Designing a minibinder against an ISL3 family transposase

The target is an ISL3 family transposase from Catenibacterium, or possibly one domain of it. The site is a mostly helical surface, edged by loops, that mixes hydrophobic and charged side chains.

Target sequence: MRNQYFPGAVLLCDSFHVIKNINKVLDDIRIKVGKRYQKDSTEYYLLKKFHFLILKNYNDIPFNKARYNKKLKRYIDYHQLLEIILSIDKELTEAYNLKEQYIAFNHYANSETCREWLSRIIQEYATSGITGFISLSGTLINWFDEICAS

Starting binder, 69 residues: DDYDDYYYYDYYYYNIDREALVLLKKYVYKQGGRMSRAKVKYYIKIVKKHFRNKRQRRKAIRWLRRMLR

Computed backbone of the complex, before any changes:
């Protein structure tokens, strides 16, 4: 990708790479956690059936009417399902929150807040104890000026 | 694993393209918010090339057309 032809394309390309890597780390953790449970378990069912809730931005999850779920034997909506799924594993919850921190940054940062906000995210990723996010902190450092440039 | 690859692929790229659209909008507004026909066509070409989620791609193209001067 060349800056000459696509002045804003470098920023878009960096965003594609960061978000894609976040999704990969988060989904890899979901799969790892699922492997700890028997295939007929409630936990495996939730992690497999409703994995789309983990990858969706929190603010994009619809407020649906609670529907009866036969496996859980109760009425439940998507926000309640997400809460249960994240509670299965502490590392999964932490990874989800780290993803949402970057999403919030992407939505709300401006030229005045960007550098300090991104620095905080880098620190949170670097100290997370989660290998994939530790690696992402390095990526964010390498692209720091590009991410905050505009 | 016998997951529905079509729905998995769609969800996987949903927030990637969603967030790319957010950044595209920020960039366009920084440049004044309205664009020439040539520039609109240019960004539509980029969106068609890079957006993988069908719904987000359509939303981005529709939005770009509204930004025409």
């Amino acid at each position: 990708m060349r800056n000459q032809y696509f002045p804003g394309a470098v920023l878009l390309c960096d965003s594609f790479h960061v978000i894609k890597n976040i999704n990969k780390v988060l989904d890899d953790i979901r799969i790892k956690v699922g492997k700890r449970y028997q295939k007929d378990s409630t936990e495996y069912y939730l992690l497999k059936k409703f994995h789309f809730l983990i990858l969706k931005n929190y603010n994009d999850i619809p407020f649906n009417k609670a529907r009866y779920n036969k496996k859980l034997k109760r009425y439940i909506d998507y926000h309640q399902l997400l809460e249960i799924i994240l509670s299965i594993d502490k590392e999964l919850t932490e990874a989800y929150n780290l993803k949402e921190q970057y999403i919030a940054f992407n939505h709300y940062a401006n030229s005045e807040t960007c550098r300090e906000w991104l620095s905080r995210i880098i620190q949170e990723y670097a100290t997370s104890g989660i290998t994939g996010f530790i690696s992402l902190s390095g990526t964010l450092i390498n692209w720091f000026d590009e991410i905050c440039a505009s | 694993d016998d997951y529905d690859d079509y729905y998995y692929y769609d969800y996987y790229y949903y927030n990637i393209d969603r967030e790319a659209l957010v950044l595209l909008k920020k960039y366009v507004y920084k440049q004044g918010g309205r664009m020439s026909r040539a520039k609109v066509k240019y960004y539509i070409k980029i969106v068609k090339k890079h957006f993988r989620n069908k719904r987000q791609r359509r939303k981005a193209i529709r939005w770009l057309r509204r930004m025409l001067r």

All structures here are computed, and every effect on binding is an estimate that no experiment has tested. Each round mutates the parent sequence, meaning the best binder so far, and is judged against it.

Round 1 combines Y3D and V22H. The binder's Y3, in the N-terminal loop, has no lasting contact, while its V22, in the first helix, rests against target H107. The pair is a large predicted loss for binding. The variant cannot be placed reliably, so the cause is uncertain; histidine may fit poorly where the compact valine sat.

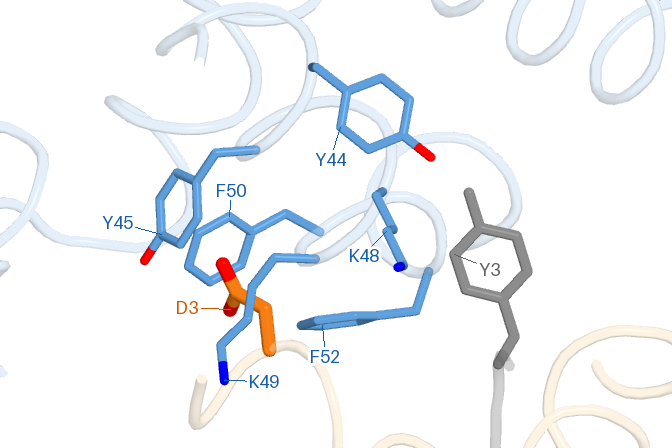
Y3D overlaid on the parent's pose near target Y44, K48 and F52, with the old side chain gray, the new one orange and target residues blue. Throughout, dashed lines are the polar contacts of just the one model drawn; the text follows the consensus of the predictions, so the two can differ.

Round 2 makes L23N and H50I. Binder L23 touches target S15 and N106, and binder H50, in the second helix, touches target F16. In the model, the mutations appear detrimental to binding. No dependable binding position emerges. Asparagine may be too polar to replace leucine, though either change could be responsible.

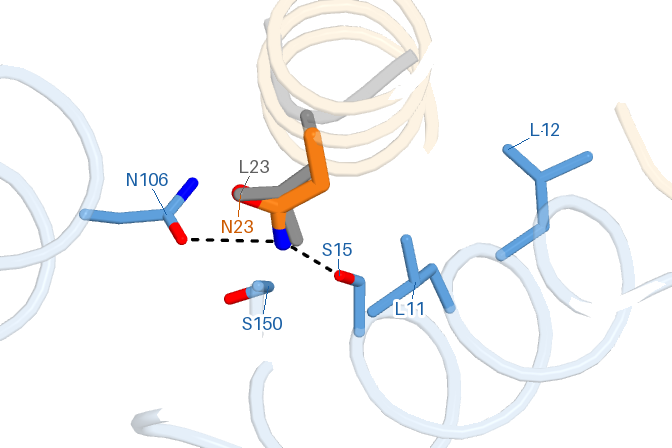
L23N beside target L12, S15 and N106.

Round 3 makes I16M and E19A in the first helix. Binder I16 contacts target F16, I19 and K20. Binder E19 lies against target I19 and I103 and hydrogen-bonds to N57, N106 and H107. Carrying both mutations, the binder is predicted to interact far more weakly than the parent sequence. Its placement is unresolved, but alanine cannot make glutamate's side-chain hydrogen bonds, which is a plausible cause.

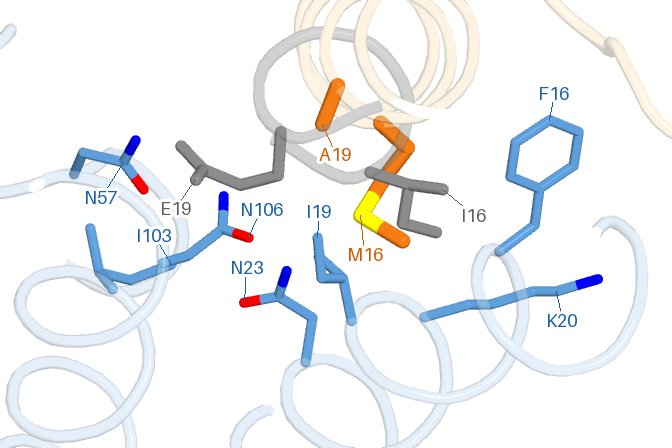
I16M and E19A among target F16, I19, K20, N57 and N106.

Round 4 pairs E19A with Y14R, replacing a tyrosine that touches target D60. The predicted advantage goes to the parent sequence by a wide margin. Arginine could in principle pair with D60, but no credible complex results, and suspicion again falls on the missing glutamate.

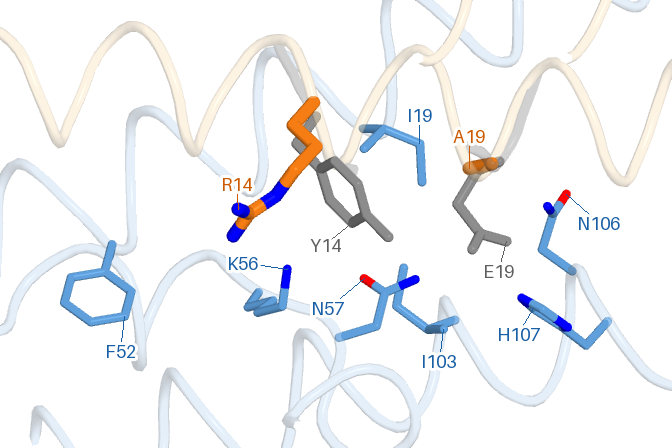
Y14R and E19A overlaid on the parent's pose near target K56, N57 and H107.

Round 5 tries E19V at the same hydrogen-bonding position, with F51L in a loop that touches target F16. With these mutations, the complex is expected to form much less readily. The binding position is again uncertain. Three variants lacking E19 have now fared badly, suggesting that its polar group matters, although each carries a second mutation.

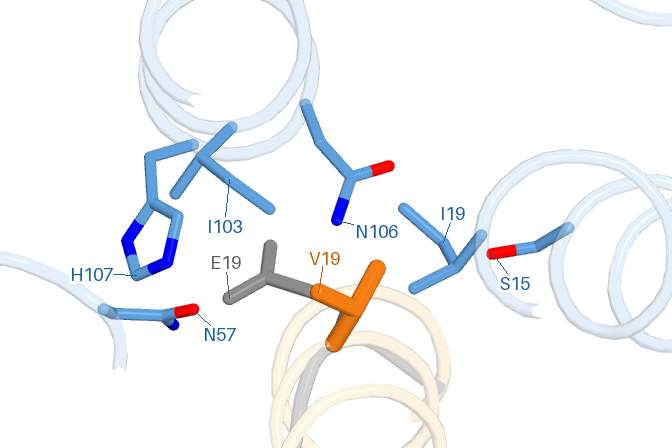
E19V overlaid on the parent's pose near target I19, N57, N106 and H107.

Round 6 makes Y11M, I16L and Y27T in the first helix. The tyrosines touch target F52 and G8, respectively, and the isoleucine meets target F16, I19 and K20. The set is a computed loss for binding. Without a trustworthy structure, the cause cannot be assigned, though removing two aromatic rings may reduce contact area.

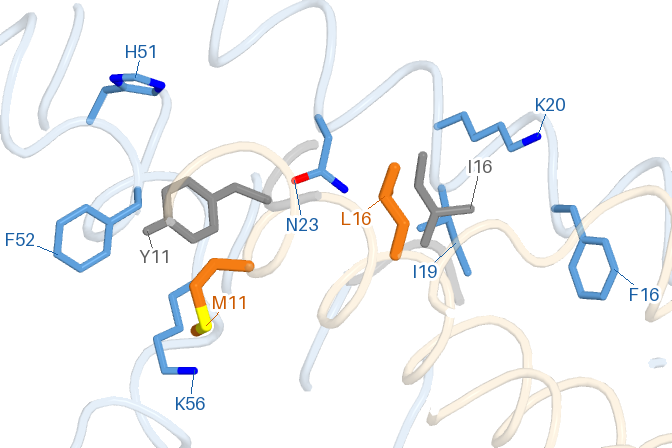
Y11M and I16L near target F16, I19, K20 and F52.

Round 7 makes Y8N, N15E and I16E. Binder Y8 contacts target D27 and H51, binder N15 hydrogen-bonds to target N23 and the L55 backbone, and binder I16 lies by target F16, I19 and K20. Together they appear beneficial to predicted binding, and the variant becomes the parent sequence. The binder shifts, and its N8 keeps no lasting contact. Its E15 forms a salt bridge with target K56, while its E16 lies along target I19 and K20 and hydrogen-bonds to N23. Acidic side chains plausibly suit this lysine-bearing stretch, but the three mutations share the credit.

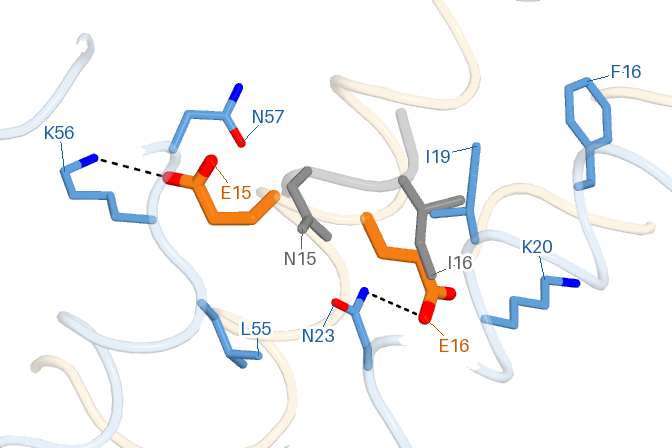
N15E and I16E beside target K20, N23 and K56.

Round 8 makes Y3M and K30Y. Binder Y3 only grazes the target, while binder K30, in the first helix, touches target S150 and hydrogen-bonds to the I147 backbone. The modeled interaction is weaker than that of the parent sequence. M3 reaches a patch around target I31, Y44 and L47, but Y30 keeps only the S150 contact. The lost backbone bond may outweigh the new packing.

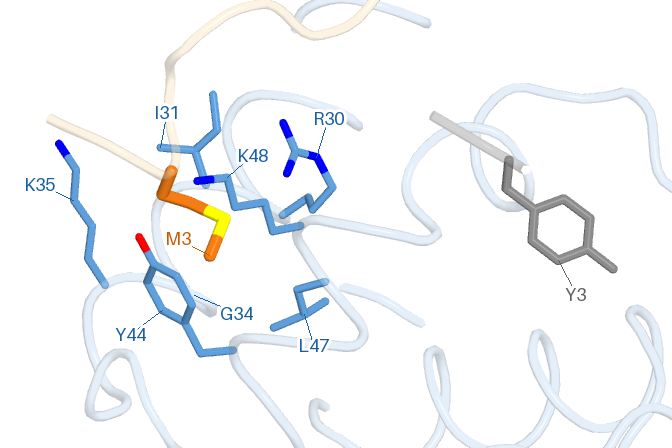
Y3M near target I31, Y44 and L47, with the old binder overlaid on the new pose.

Round 9 makes D4Q and A20M. Binder D4, in the loop, forms a salt bridge with target K49, and binder A20, in the first helix, touches only target F16. The prediction gives the variant a large advantage, and both mutations are carried forward. Q4 has no persistent partner, whereas M20 spans target F16, I19 and K20. The longer hydrophobic side chain probably fills space that alanine left empty, although A20M is not tested alone.

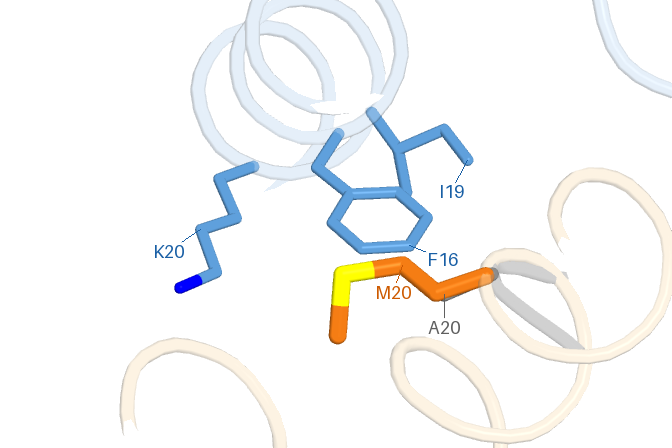
A20M against target F16, I19 and K20.

Round 10 makes E16D and H50N. Binder E16 hydrogen-bonds to target N23, while binder H50 touches target F16 and hydrogen-bonds to K20. The mutated binder is predicted to form its complex far less readily. Both shorter side chains retain these contacts, and binder K30 loses its bond to target I147. The contacts do not explain so large a drop.

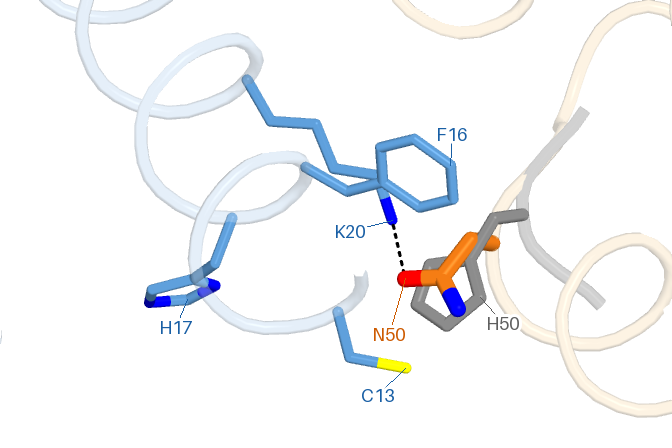
H50N beside target F16, H17 and K20.

Round 11 makes L23N and L24Y. Binder L23 now contacts target S15, I19 and N106, while binder L24 brushes target L12 and F16. The pair is a large predicted loss for binding, and the variant finds no reliable position. As in round 2, asparagine may be a poor substitute for a packed leucine, and here tyrosine could also crowd the interface.

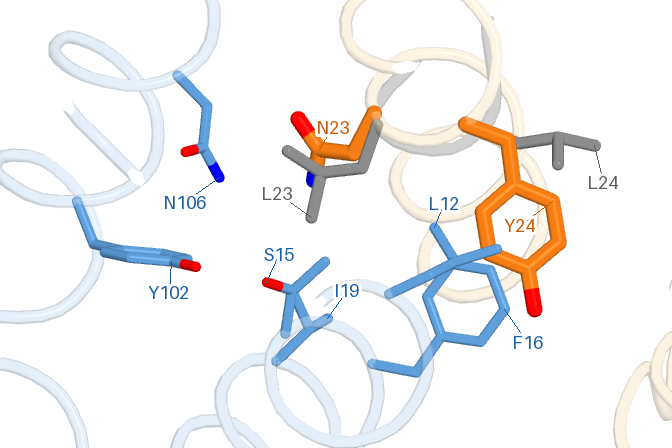
L23N and L24Y overlaid on the parent's pose near target L12, S15, F16 and I19.

Round 12 makes K39V and I46V in the second helix, where the lysine touches target F6 and the isoleucine target C13 and F16. These appear detrimental to modeled binding. Both valines keep the same partners, although binder Y42 moves from target F6 to Y5. Shorter side chains may simply pack less snugly.

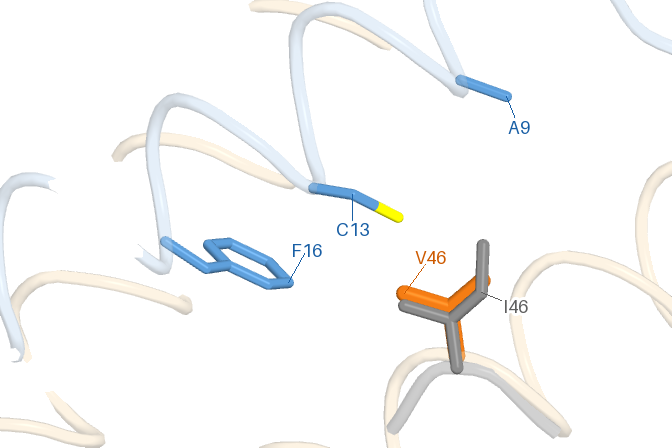
I46V beside target A9, C13 and F16.

Round 13 makes M20L and K39A, at the positions facing target F16, I19 and K20 and target F6, respectively. The predicted interaction roughly matches that of the parent sequence, which is retained. L20 still covers target F16 and I19, while A39 loses touch with the target. Leucine seems an adequate filler at position 20, and the lysine seems dispensable in this pairing.

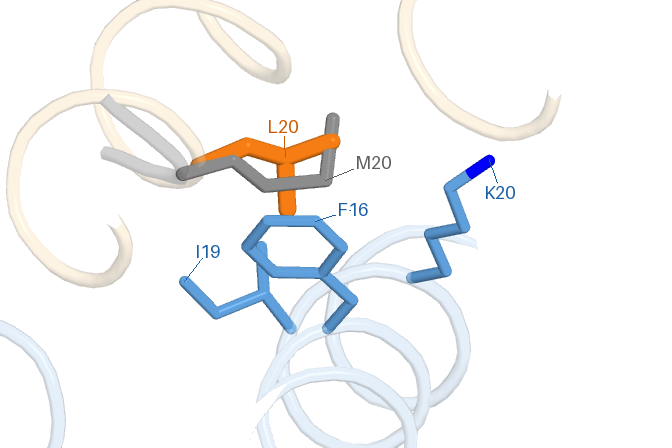
M20L against target F16, I19 and K20.

Round 14 makes Y3F and Y27F. In this parent, binder Y3 lies on target F50, Y78 and L81, and binder Y27 contacts target L11 and L12 and hydrogen-bonds to S15. Predicted binding is essentially a tie, so the parent stays. F3 moves to the patch around target I31 and Y44, while F27 touches target G8 and L12 without the hydrogen bond. Neither hydroxyl seems essential when the rings remain.

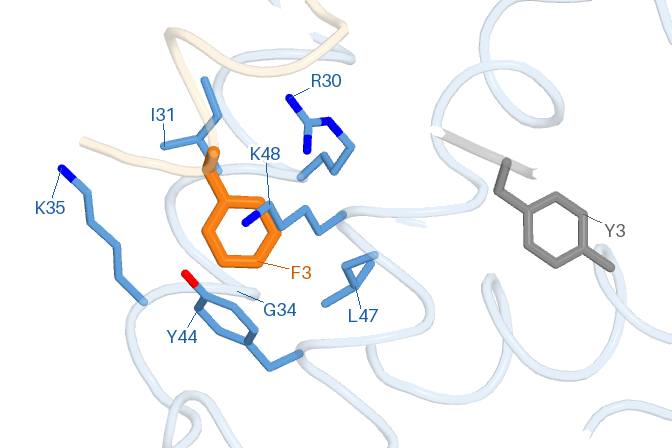
Y3F near target I31, Y44 and K48, with the old binder overlaid on the new pose.

Round 15 makes Y7W and R18E. Binder Y7, in the loop, touches target H51 and hydrogen-bonds to the backbone of K48 and K49. Binder R18 forms a salt bridge with target D60. The complex is expected to form less readily. W7 touches only target F52, and E18 has no stable partner. Reversing the charge opposite D60 is a likely cost, as are the lost backbone bonds.

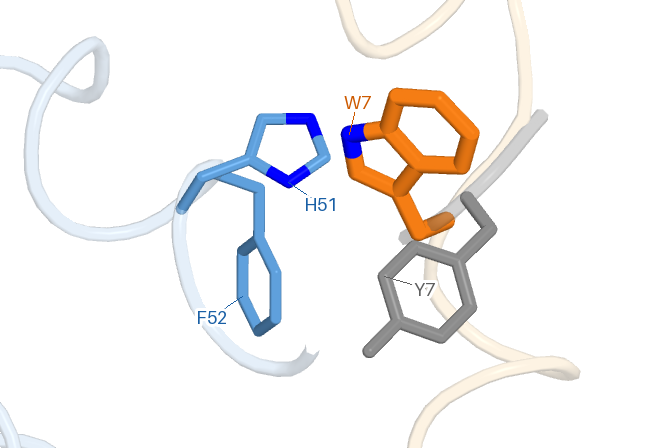
Y7W near target H51 and F52, with the old binder overlaid on the new pose.

Round 16 makes Y11Q and K30R. Binder Y11 now has no lasting contact, and binder K30 hydrogen-bonds to the backbone of target I147 and A149. The pair is a predicted gain for binding and is kept. Q11 only skims target K56, while R30 retains both bonds, adds one to the target's E146 backbone and rests on A149. Arginine's extra donors probably suit the carbonyls at this helix end, though its effect is not isolated.

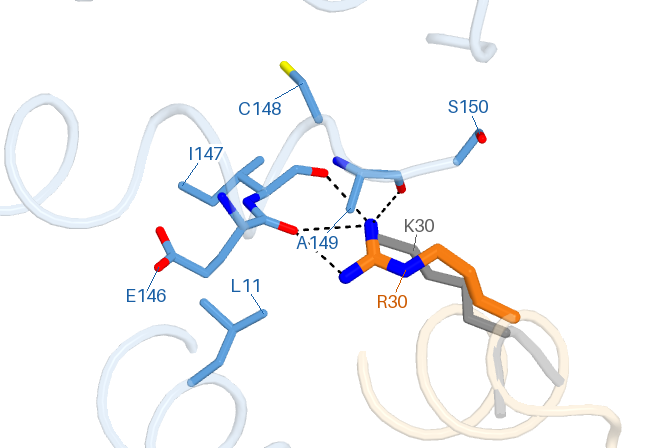
K30R beside target E146, I147 and A149.

The best design carries D4Q, Y8N, Y11Q, N15E, I16E, A20M and K30R. Its interface is modeled with confidence, and it is predicted to bind far better than the starting binder.

Final sequence: DDYQDYYNYDQYYYEEDREMLVLLKKYVYRQGGRMSRAKVKYYIKIVKKHFRNKRQRRKAIRWLRRMLR

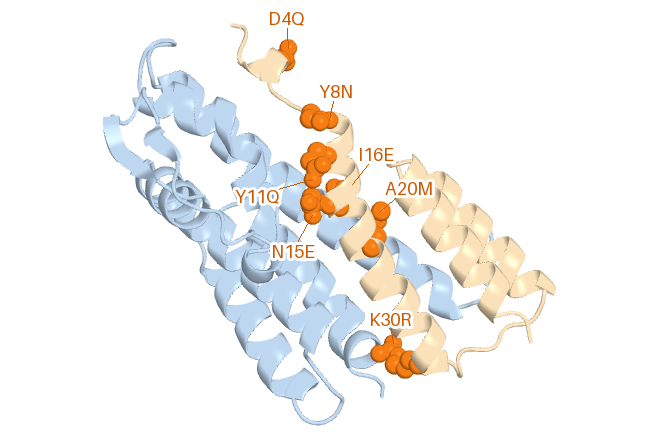
The final complex, with the target pale blue, the binder pale orange and side chains that differ from the start as orange spheres.

For this target, the predictions favor a hydrophobic center bordered by well-matched polar groups. At the center, binder position 20 suits methionine or leucine against target F16 and I19, supported by L23, I46, H50 and F51, with an aromatic ring at 27 beside target L12. Around it, they favor glutamate at binder position 19 for target N57 and H107, glutamates at 15 and 16 for target K56 and N23, arginine at 18 for target D60, and arginine at 30 for the target backbone near I147.

The predictions argue against replacing binder E19 with a small nonpolar residue, placing asparagine at 23, reversing the charge at 18, or shortening positions 16 and 50 together. Extra contacts from the N-terminal loop bring no clear predicted benefit. Because every round changes more than one residue, these preferences for individual positions remain inferences.